# Substitutions in a minibinder against an archaeal thioredoxin family protein

The target was a thioredoxin family protein from a Candidatus Bathyarchaeota archaeon.

Target sequence: MGVNSEMNVKVEVIGVSPPCQRCKTTEENAKKAAEKLAPEGINVEITKLNVAAQETISKYGVLASPAIAINGVVKIMGKVPDASVIERLIRQSITS

Starting binder sequence: SEEEEILKEIAMTLVQLIEQLKKNKNKEDIEQFARIIESYFKIDGISEDAVIKKVEDPEEKKMLKRIFKALKKARKSGENPGEVVLKVLSS

Folding the sequences together gives this model.
């Protein structure tokens, strides 16, 4: 029997500061996806980045807001994804 | 409205990016910025004038107009979009 190891996934929600409504909705949807995945042993850590901060540009380049990065890879920019879309992208990031 | 929220976000994004790019005039970042501007205006209902109207600060509005005008000229002349934006940010 294998012990189910928990999977840790870092999700970065990238938007303007202070957040516009689209950025707020994107963060809410990421949180909903994280809540749905937690019972499955997938631990999602959500952090926020400012799209115009130098650290964001150094890491990801210039992006359209809002954007989502999963484990250091930008998956969506310029759109507000539904929670189900974010959930699917997280699942894809941990399967090979 | 949904269109109004999109226009506000585009305006905020562009203005905030301009502020950062003026500080660190990195050519690759400025080329990406120009490409993002081009992608915004492929969306139906999104126009330069509509975005500019969402910007309250006169100096930010003026800079954005200069960038849009430079990109329009570059499209006609075949100049590199990043180079023309860099010139605007440097003047």
């Amino acid at each position: 029997m294998g012990v189910n190891s928990e999977m840790n996934v870092k999700v970065e929600v990238i938007g303007v500061s202070p957040p516009c409504q689209r950025c707020k909705t994107t963060e809410e949807n990421a949180k909903k996806a994280a809540e749905k995945l937690a019972p499955e042993g997938i631990n999602v850590e959500i952090t926020k980045l400012n799209v115009a901060a130098q650290e964001t540009i150094s890491k990801y380049g210039v992006l359209a807001s809002p954007a989502i990065a999963i484990n250091g890879v930008v998956k969506i920019m310029g759109k507000v994804p539904d929670a189900s879309v974010i959930e699917r992208l997280i699942r894809q990031s941990i399967t090979s | 409205s949904e269109e109004e929220e999109i226009l506000k976000e585009i305006a905020m994004t562009l203005v905030q990016l301009i502020e950062q790019l003026k500080k660190n005039k990195n050519k690759e970042d400025i080329e990406q910025f120009a490409r993002i501007i081009e992608s915004y205006f492929k969306i139906d209902g999104i126009s330069e004038d509509a975005v500019i109207k969402k910007v309250e600060d006169p100096e930010e509005k003026k800079m954005l107009k200069r960038i849009f005008k430079a990109l329009k000229k570059a499209r006609k002349s075949g100049e590199n979009p990043g180079e023309v934006v860099l010139k605007v940010l440097s003047s």

All structures and binding effects described here were predicted by computer, not measured in a laboratory.

## 1. E9V and M12D

With E9V and M12D in helix 1, the binder was predicted to bind far worse than the starting design. E9 had formed a salt bridge with target R22 and a hydrogen bond with S65, while M12 had rested against target V16 and C20. The variant could not be placed reliably, perhaps because it removed charge beside an arginine and added charge beside nonpolar groups.

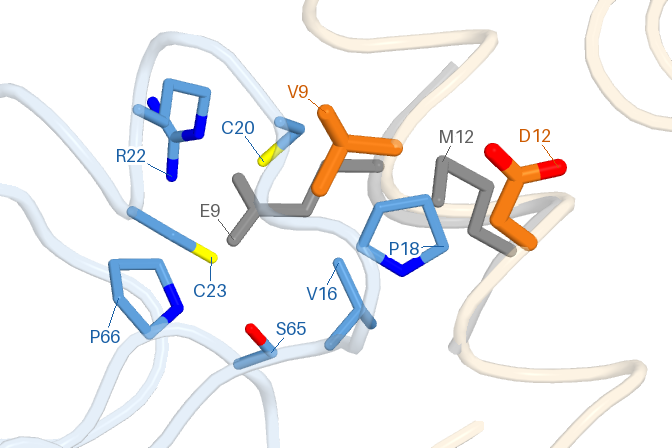
E9V and M12D overlaid on the earlier pose near target V16, C20, R22 and S65, with old side chains gray, new ones orange and target residues blue. Here and below, any dashes link polar atoms that lie close in one sampled model; some don't hold up in repeat predictions, and the text doesn't count them.

## 2. I6M and F33H

Predicted affinity was much lower with I6M in helix 1 and F33H in helix 2. I6 had lain against target R22, and F33 against target V62. No dependable binding arrangement emerged. Polar histidine may have suited the valine less well than phenylalanine did, but either substitution could have been responsible.

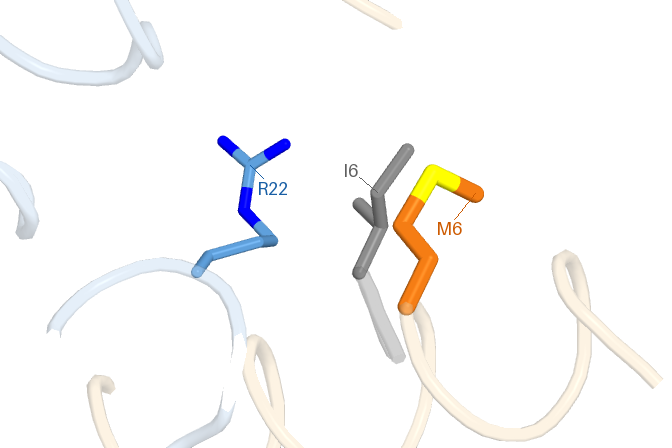
I6M overlaid on the earlier pose beside target R22.

## 3. T13Y and Q20T

The helix 1 pair T13Y and Q20T outperformed the starting design in silico and became the current lead. T13 had contacted only target S65, whereas Y13 spread across V16, V51, L63, A64 and S65 and hydrogen-bonded to the L63 backbone. T20 stayed against target Q54 and I57, trading the glutamine's hydrogen bond to Q54 for one to the A52 backbone. Covering nonpolar surface and pairing with backbone groups could both have helped, although the substitutions were not separated.

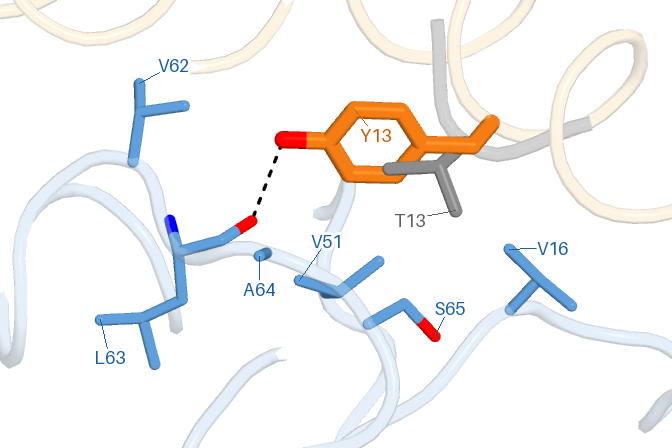
T13Y among target V16, V51, V62, L63, A64 and S65.

## 4. M12E and L17Y

M12E and L17Y, both in helix 1, gave a far lower predicted affinity than the current lead. M12 had covered target V16, P18 and C20, and L17 had sat against target V51, A52 and V62. The variant's position was uncertain. As in step 1, an acid may have been unsuitable at position 12, and tyrosine may have been too bulky at 17.

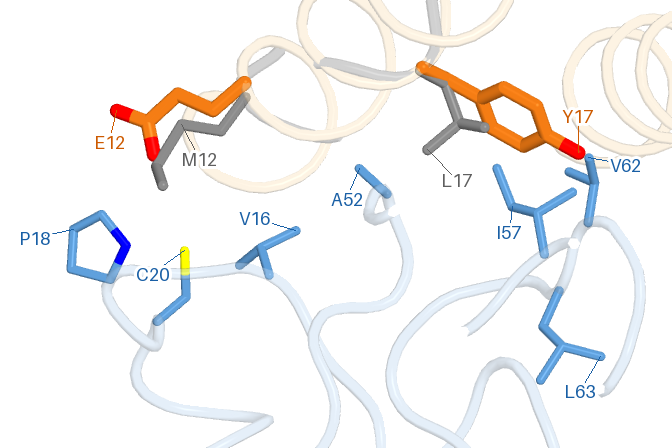
L17Y and M12E overlaid on the earlier pose near target V16, P18, C20, A52 and V62.

## 5. Y13V and D29L

Combining Y13V in helix 1 with D29L in helix 2 produced a binder that greatly underperformed the current lead in silico. V13 still met target V16 and V51 but lost L63, A64, S65 and the backbone hydrogen bond, consistent with its short reach and missing hydroxyl. L29 kept the aspartate's contact with target I57 but lost V62, despite being more hydrophobic.

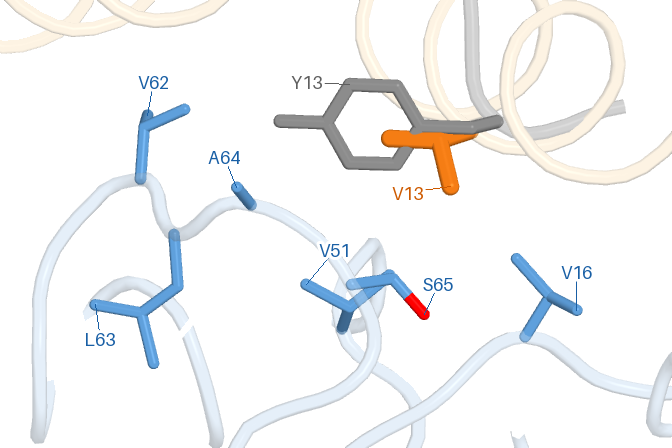
Y13V with target V16, V51, L63, A64 and S65.

## 6. E9L and Y13R

The variant carrying E9L and Y13R was predicted to bind much worse than the current lead and had no trustworthy placement. Leucine could not reproduce the salt bridge from E9 to target R22. Arginine brought charge to the largely nonpolar patch around target V16, V51 and L63 that Y13 had covered, which may have added to the loss.

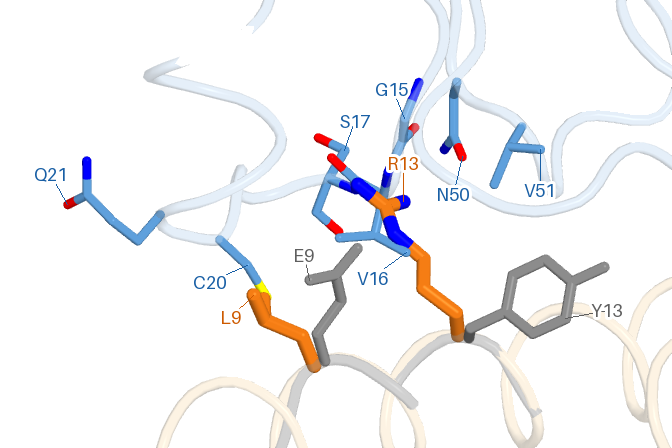
Y13R and E9L overlaid on the earlier pose near target V16, S17, C20, N50 and V51.

## 7. E9V and D29E

E9V together with D29E left predicted affinity far below that of the current lead. V9 retained target C20 but gave up R22 and the hydrogen bond to S65. E29 touched target I57 but no longer V62. The recurring losses with nonpolar residues at position 9 suggested that this site preferred a polar side chain, though each had come with another substitution.

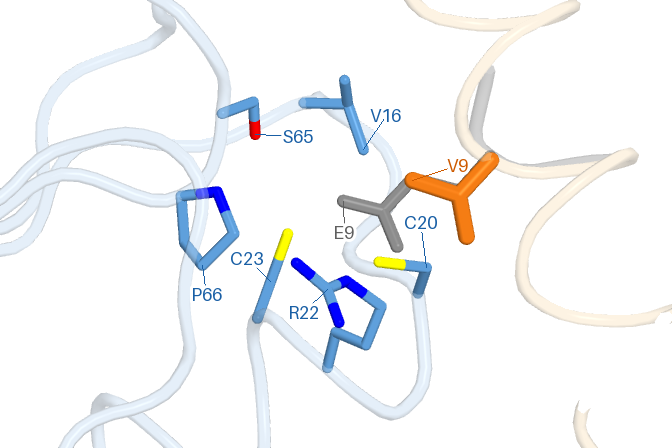
E9V beside target C20, R22 and S65.

## 8. E9D and D29H

E9D with D29H performed about as well in silico as the current lead, which was retained. The shorter D9 contacted only target C20, without the salt bridge, while H29 preserved the contacts with target I57 and V62. The salt bridge therefore appeared dispensable here. Keeping an acidic group in the neighborhood of R22 may have been enough.

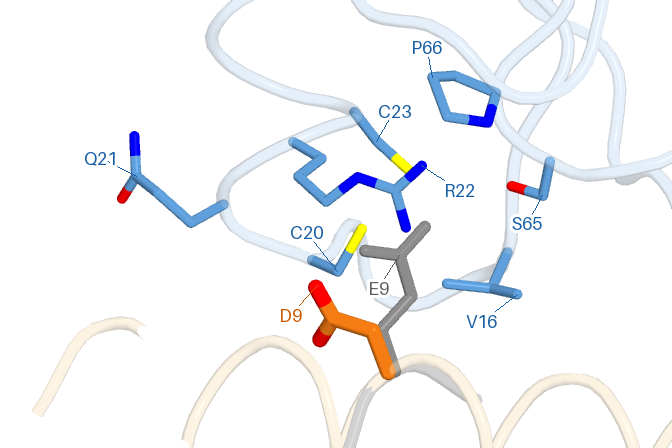
E9D beside target C20, Q21, R22 and S65.

## 9. E9D and K61R

Predicted affinity was also essentially unchanged when E9D was paired with K61R, and the variant was not adopted. This time D9 lay against target C20 and R22 and hydrogen-bonded to the R22 backbone, again without a salt bridge. Binder position 61, in helix 4, made no persistent target contact as lysine or arginine, so the result supported aspartate as a substitute for E9.

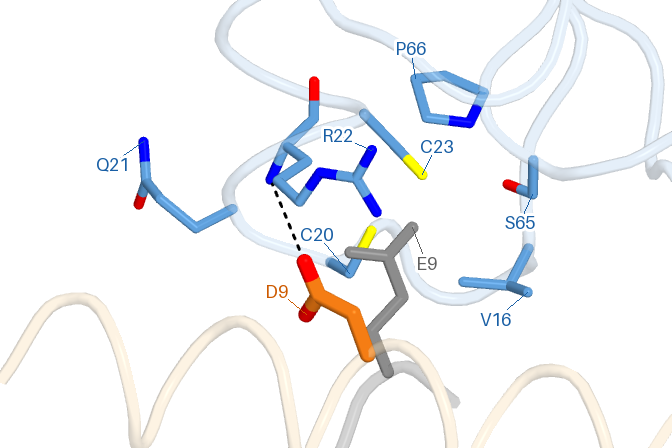
E9D with target V16, C20, R22 and C23.

## 10. Y13H and Q16E

Y13H and Q16E in helix 1 underperformed the current lead in silico by a wide margin. H13 kept most of the tyrosine's contacts, including the hydrogen bond to the target L63 backbone, although it no longer packed against that residue. Q16 had hydrogen-bonded to the target S17 backbone, whereas E16 only grazed S17, N50 and A52. Glutamate lacks the amide hydrogen-bond donor, a plausible but unisolated cause.

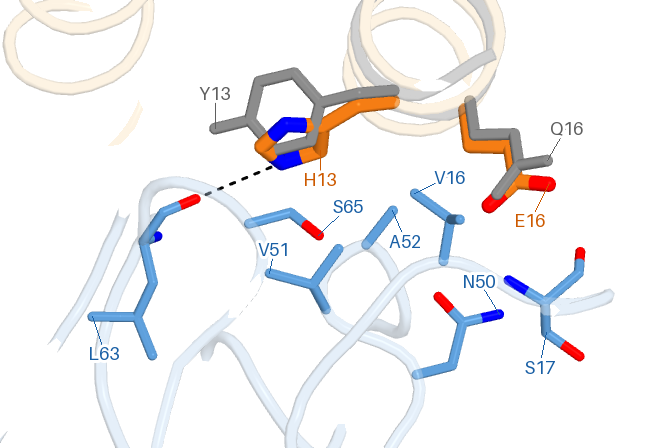
Y13H and Q16E near target V16, S17, N50, A52 and L63.

## 11. Y13K and Q32V

With Y13K in helix 1 and Q32V in helix 2, the binder was predicted to bind far worse than the current lead. Y13 had covered the patch around target V51 and L63, and Q32 had leaned on target V62. No reliable complex was obtained. Like arginine in step 6, lysine may have been costly to bury at position 13.

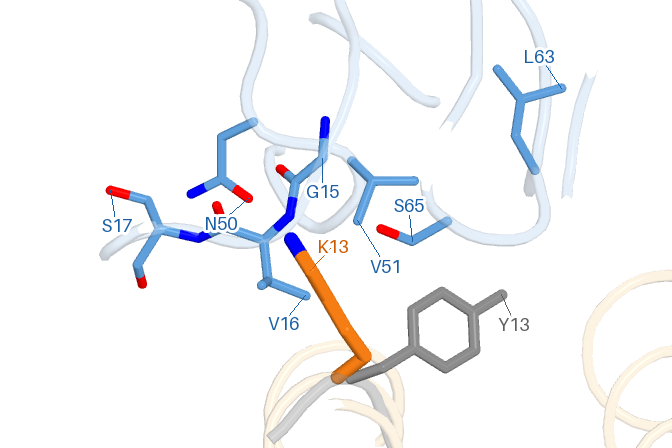
Y13K overlaid on the earlier pose near target V16, V51, L63 and S65.

## 12. T20M and Y40L

T20M in helix 1 and Y40L in helix 2 made little difference to predicted affinity, so the current lead stood. M20 lost the hydrogen bond to the target A52 backbone but lay across A53, Q54 and I57, possibly compensating through packing. Y40 had only brushed target A64 and S65, so little was given up when L40 made no lasting contact.

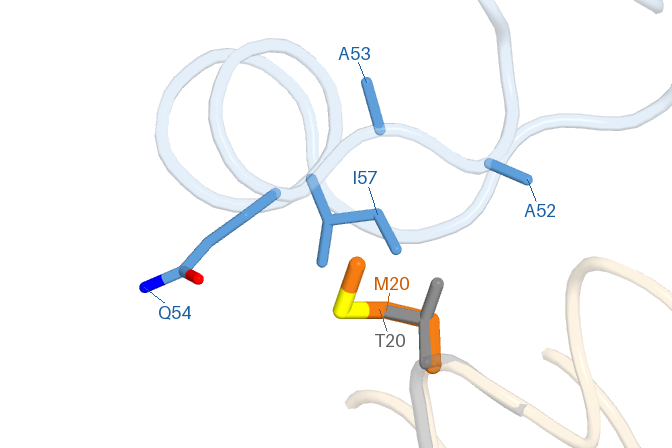
T20M with target A52, A53, Q54 and I57.

## 13. E5D and L17H

The binder with E5D and L17H in helix 1 was predicted to bind better than the current lead and replaced it. H17 maintained the leucine's contacts with target V51, A52 and V62 and added a hydrogen bond to the V51 backbone. E5 had made no consistent contact, and D5 only skimmed target C20 and Q21. The contacts pointed toward histidine's combination of packing and polarity, but neither substitution was tested alone.

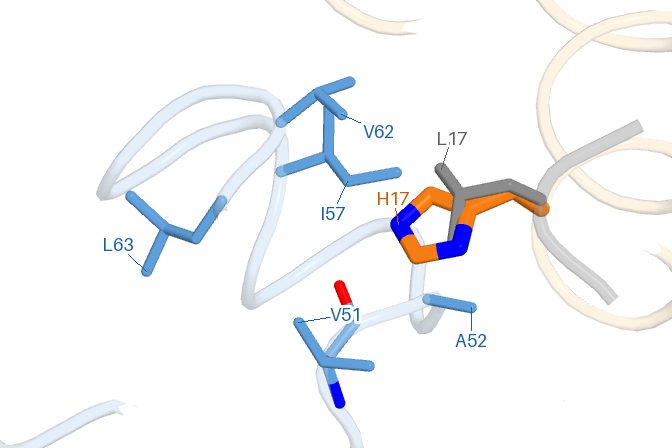
L17H among target V51, A52, I57, V62 and L63.

## 14. E9I and I36V

E9I in helix 1 and I36V in helix 2 fell far short of the new current lead in predicted affinity, and the binding arrangement was unresolved. Isoleucine removed the acid facing target R22, echoing the other nonpolar replacements of E9. I36 had packed against target V62, L63 and A64, and the smaller valine may have filled that space less well.

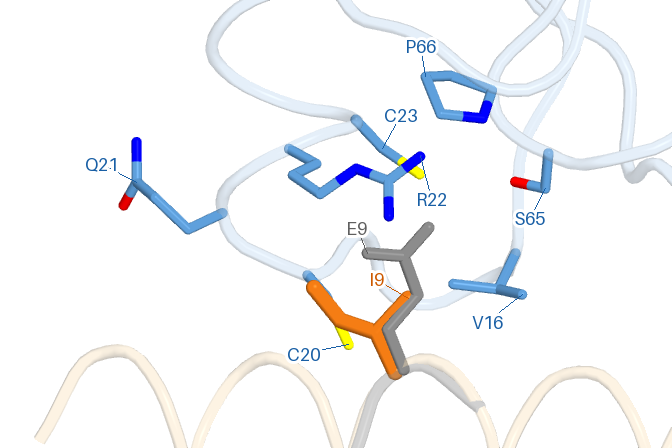
E9I overlaid on the earlier pose near target C20, R22 and S65.

## 15. Y13T and F33L

Y13T with F33L roughly matched the current lead in silico and was not carried forward. T13 lost the hydrogen bond to the target L63 backbone and made only glancing contacts, while L33 met target V62 more closely than F33 had. Binder D5 and I6 gained contact with target R22, and E9 with S65. This redistribution may have offset the loss of the ring.

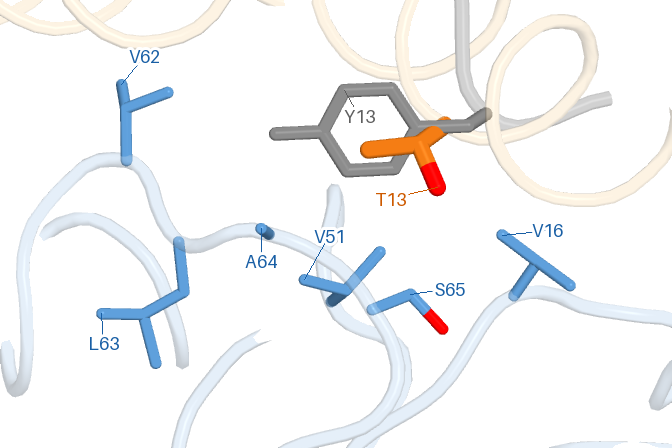
Y13T with target V16, V62, L63, A64 and S65.

## 16. H17F and I36L

Predicted affinity was much lower than the current lead's after H17F and I36L. F17 kept target V51, A52 and V62 and also reached I57, but could not form the hydrogen bond to the V51 backbone. L36 retained target V62 and A64 but lost L63. Since leucine had been workable at 17 without that bond, ring size or altered packing at 36 may also have mattered.

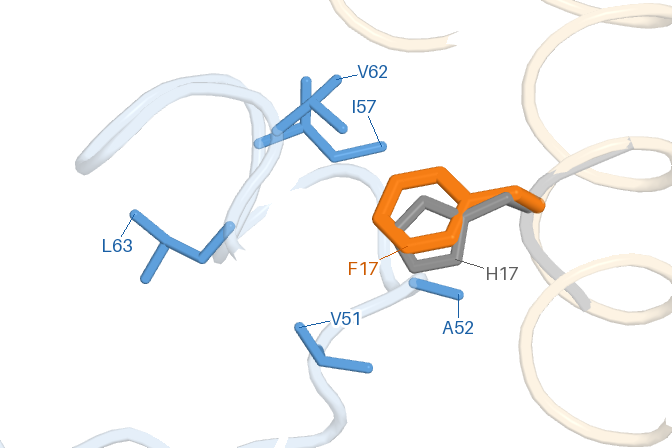
H17F among target V51, A52, I57 and V62.

## 17. Y13T and D29Q

The Y13T and D29Q variant was predicted to bind about as well as the current lead, which remained in place. T13 again made only slight contact, and binder D5 and I6 again engaged target R22. Q29 kept target I57 but lost V62. That same loss had occurred in steps 5 and 7, so it probably did not explain those declines by itself.

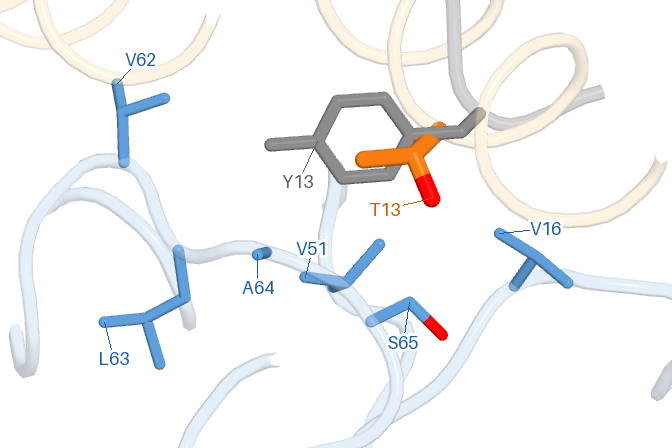
Y13T beside target V16, V51, L63, A64 and S65.

## 18. Y13T and K54F

Y13T combined with K54F gave a similar predicted affinity and did not displace the current lead. Binder position 54, in helix 3, stayed clear of the target as either residue. T13 contacted only target S65, making this the clearest sign that tyrosine was not essential in this background. Threonine's small, neutral, polar side chain may have suited S65, but the contacts did not fully explain its tolerance.

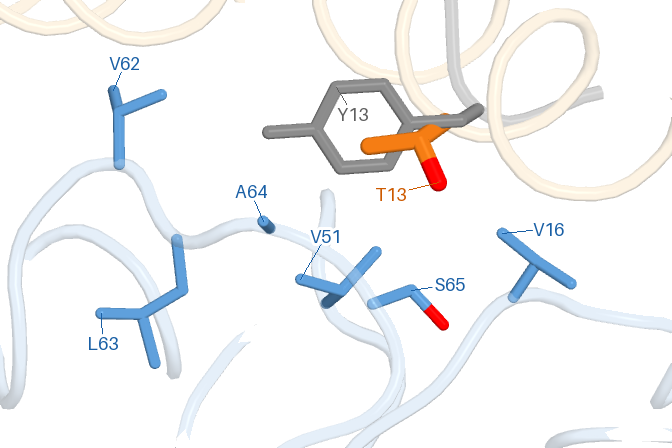
Y13T near target V51, L63, A64 and S65.

## 19. D29H and K73E

D29H and K73E left performance in silico about level with the current lead, and neither was kept. H29 contacted target I57 but not V62, while binder Q32 gained a hydrogen bond to the V62 backbone and F33 packed against that valine. Neighbors may thus have compensated. Binder position 73, in helix 4, made no sustained target contact with either charge.

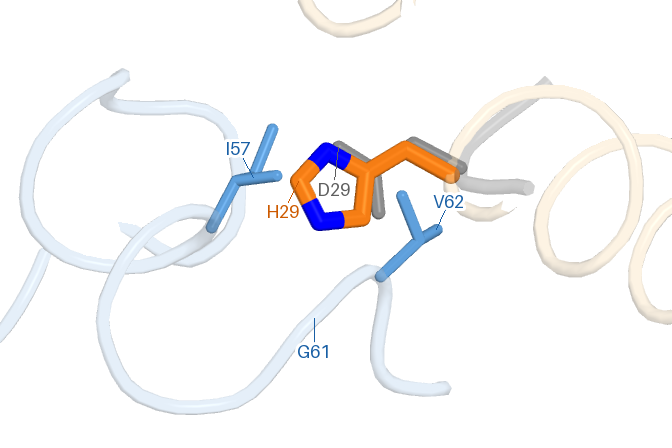
D29H beside target I57, G61 and V62.

## Final design and target preferences

The best design came from step 13 and carried E5D, T13Y, L17H and Q20T. It was predicted to bind better than the starting design, with a confidently modelled interface.

Final binder sequence: SEEEDILKEIAMYLVQHIETLKKNKNKEDIEQFARIIESYFKIDGISEDAVIKKVEDPEEKKMLKRIFKALKKARKSGENPGEVVLKVLSS

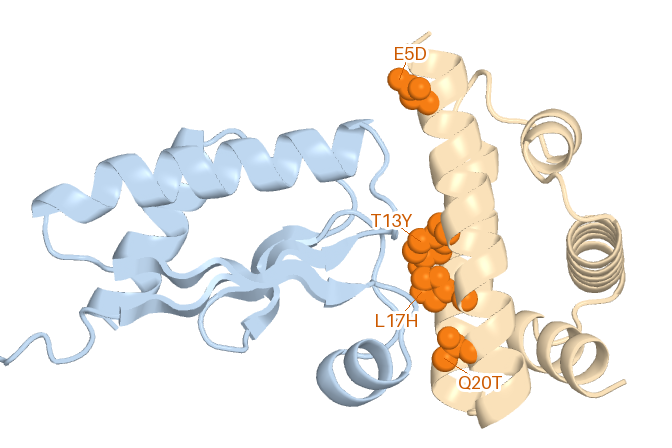
The final complex, with the target pale blue, the binder pale orange and side chains that differ from the start shown as orange spheres.

The predictions favored a binder whose helix 1 covered nonpolar target loops while hydrogen-bonding to their backbone, although paired substitutions made individual preferences tentative. They favored an acid, E or D, at position 9 near target R22, and methionine at 12 over target V16, P18 and C20. Position 13 suited tyrosine reaching the target L63 backbone, with threonine comparable in the final background. Q16 and H17 paired with the backbones of target S17 and V51. Position 20 accepted threonine or methionine beside target Q54, which binder N24 also engaged. In helix 2, D29, Q32 and I36 surrounded target V62, with histidine or glutamine tolerated at 29.

The predictions argued against nonpolar residues at binder position 9, acids at 12 or 16, valine, histidine or basic residues at 13, and phenylalanine or tyrosine at 17. Both replacements of I36 also accompanied large predicted losses, whereas variants altered at the noncontacting positions 54, 61 and 73 showed no predicted benefit.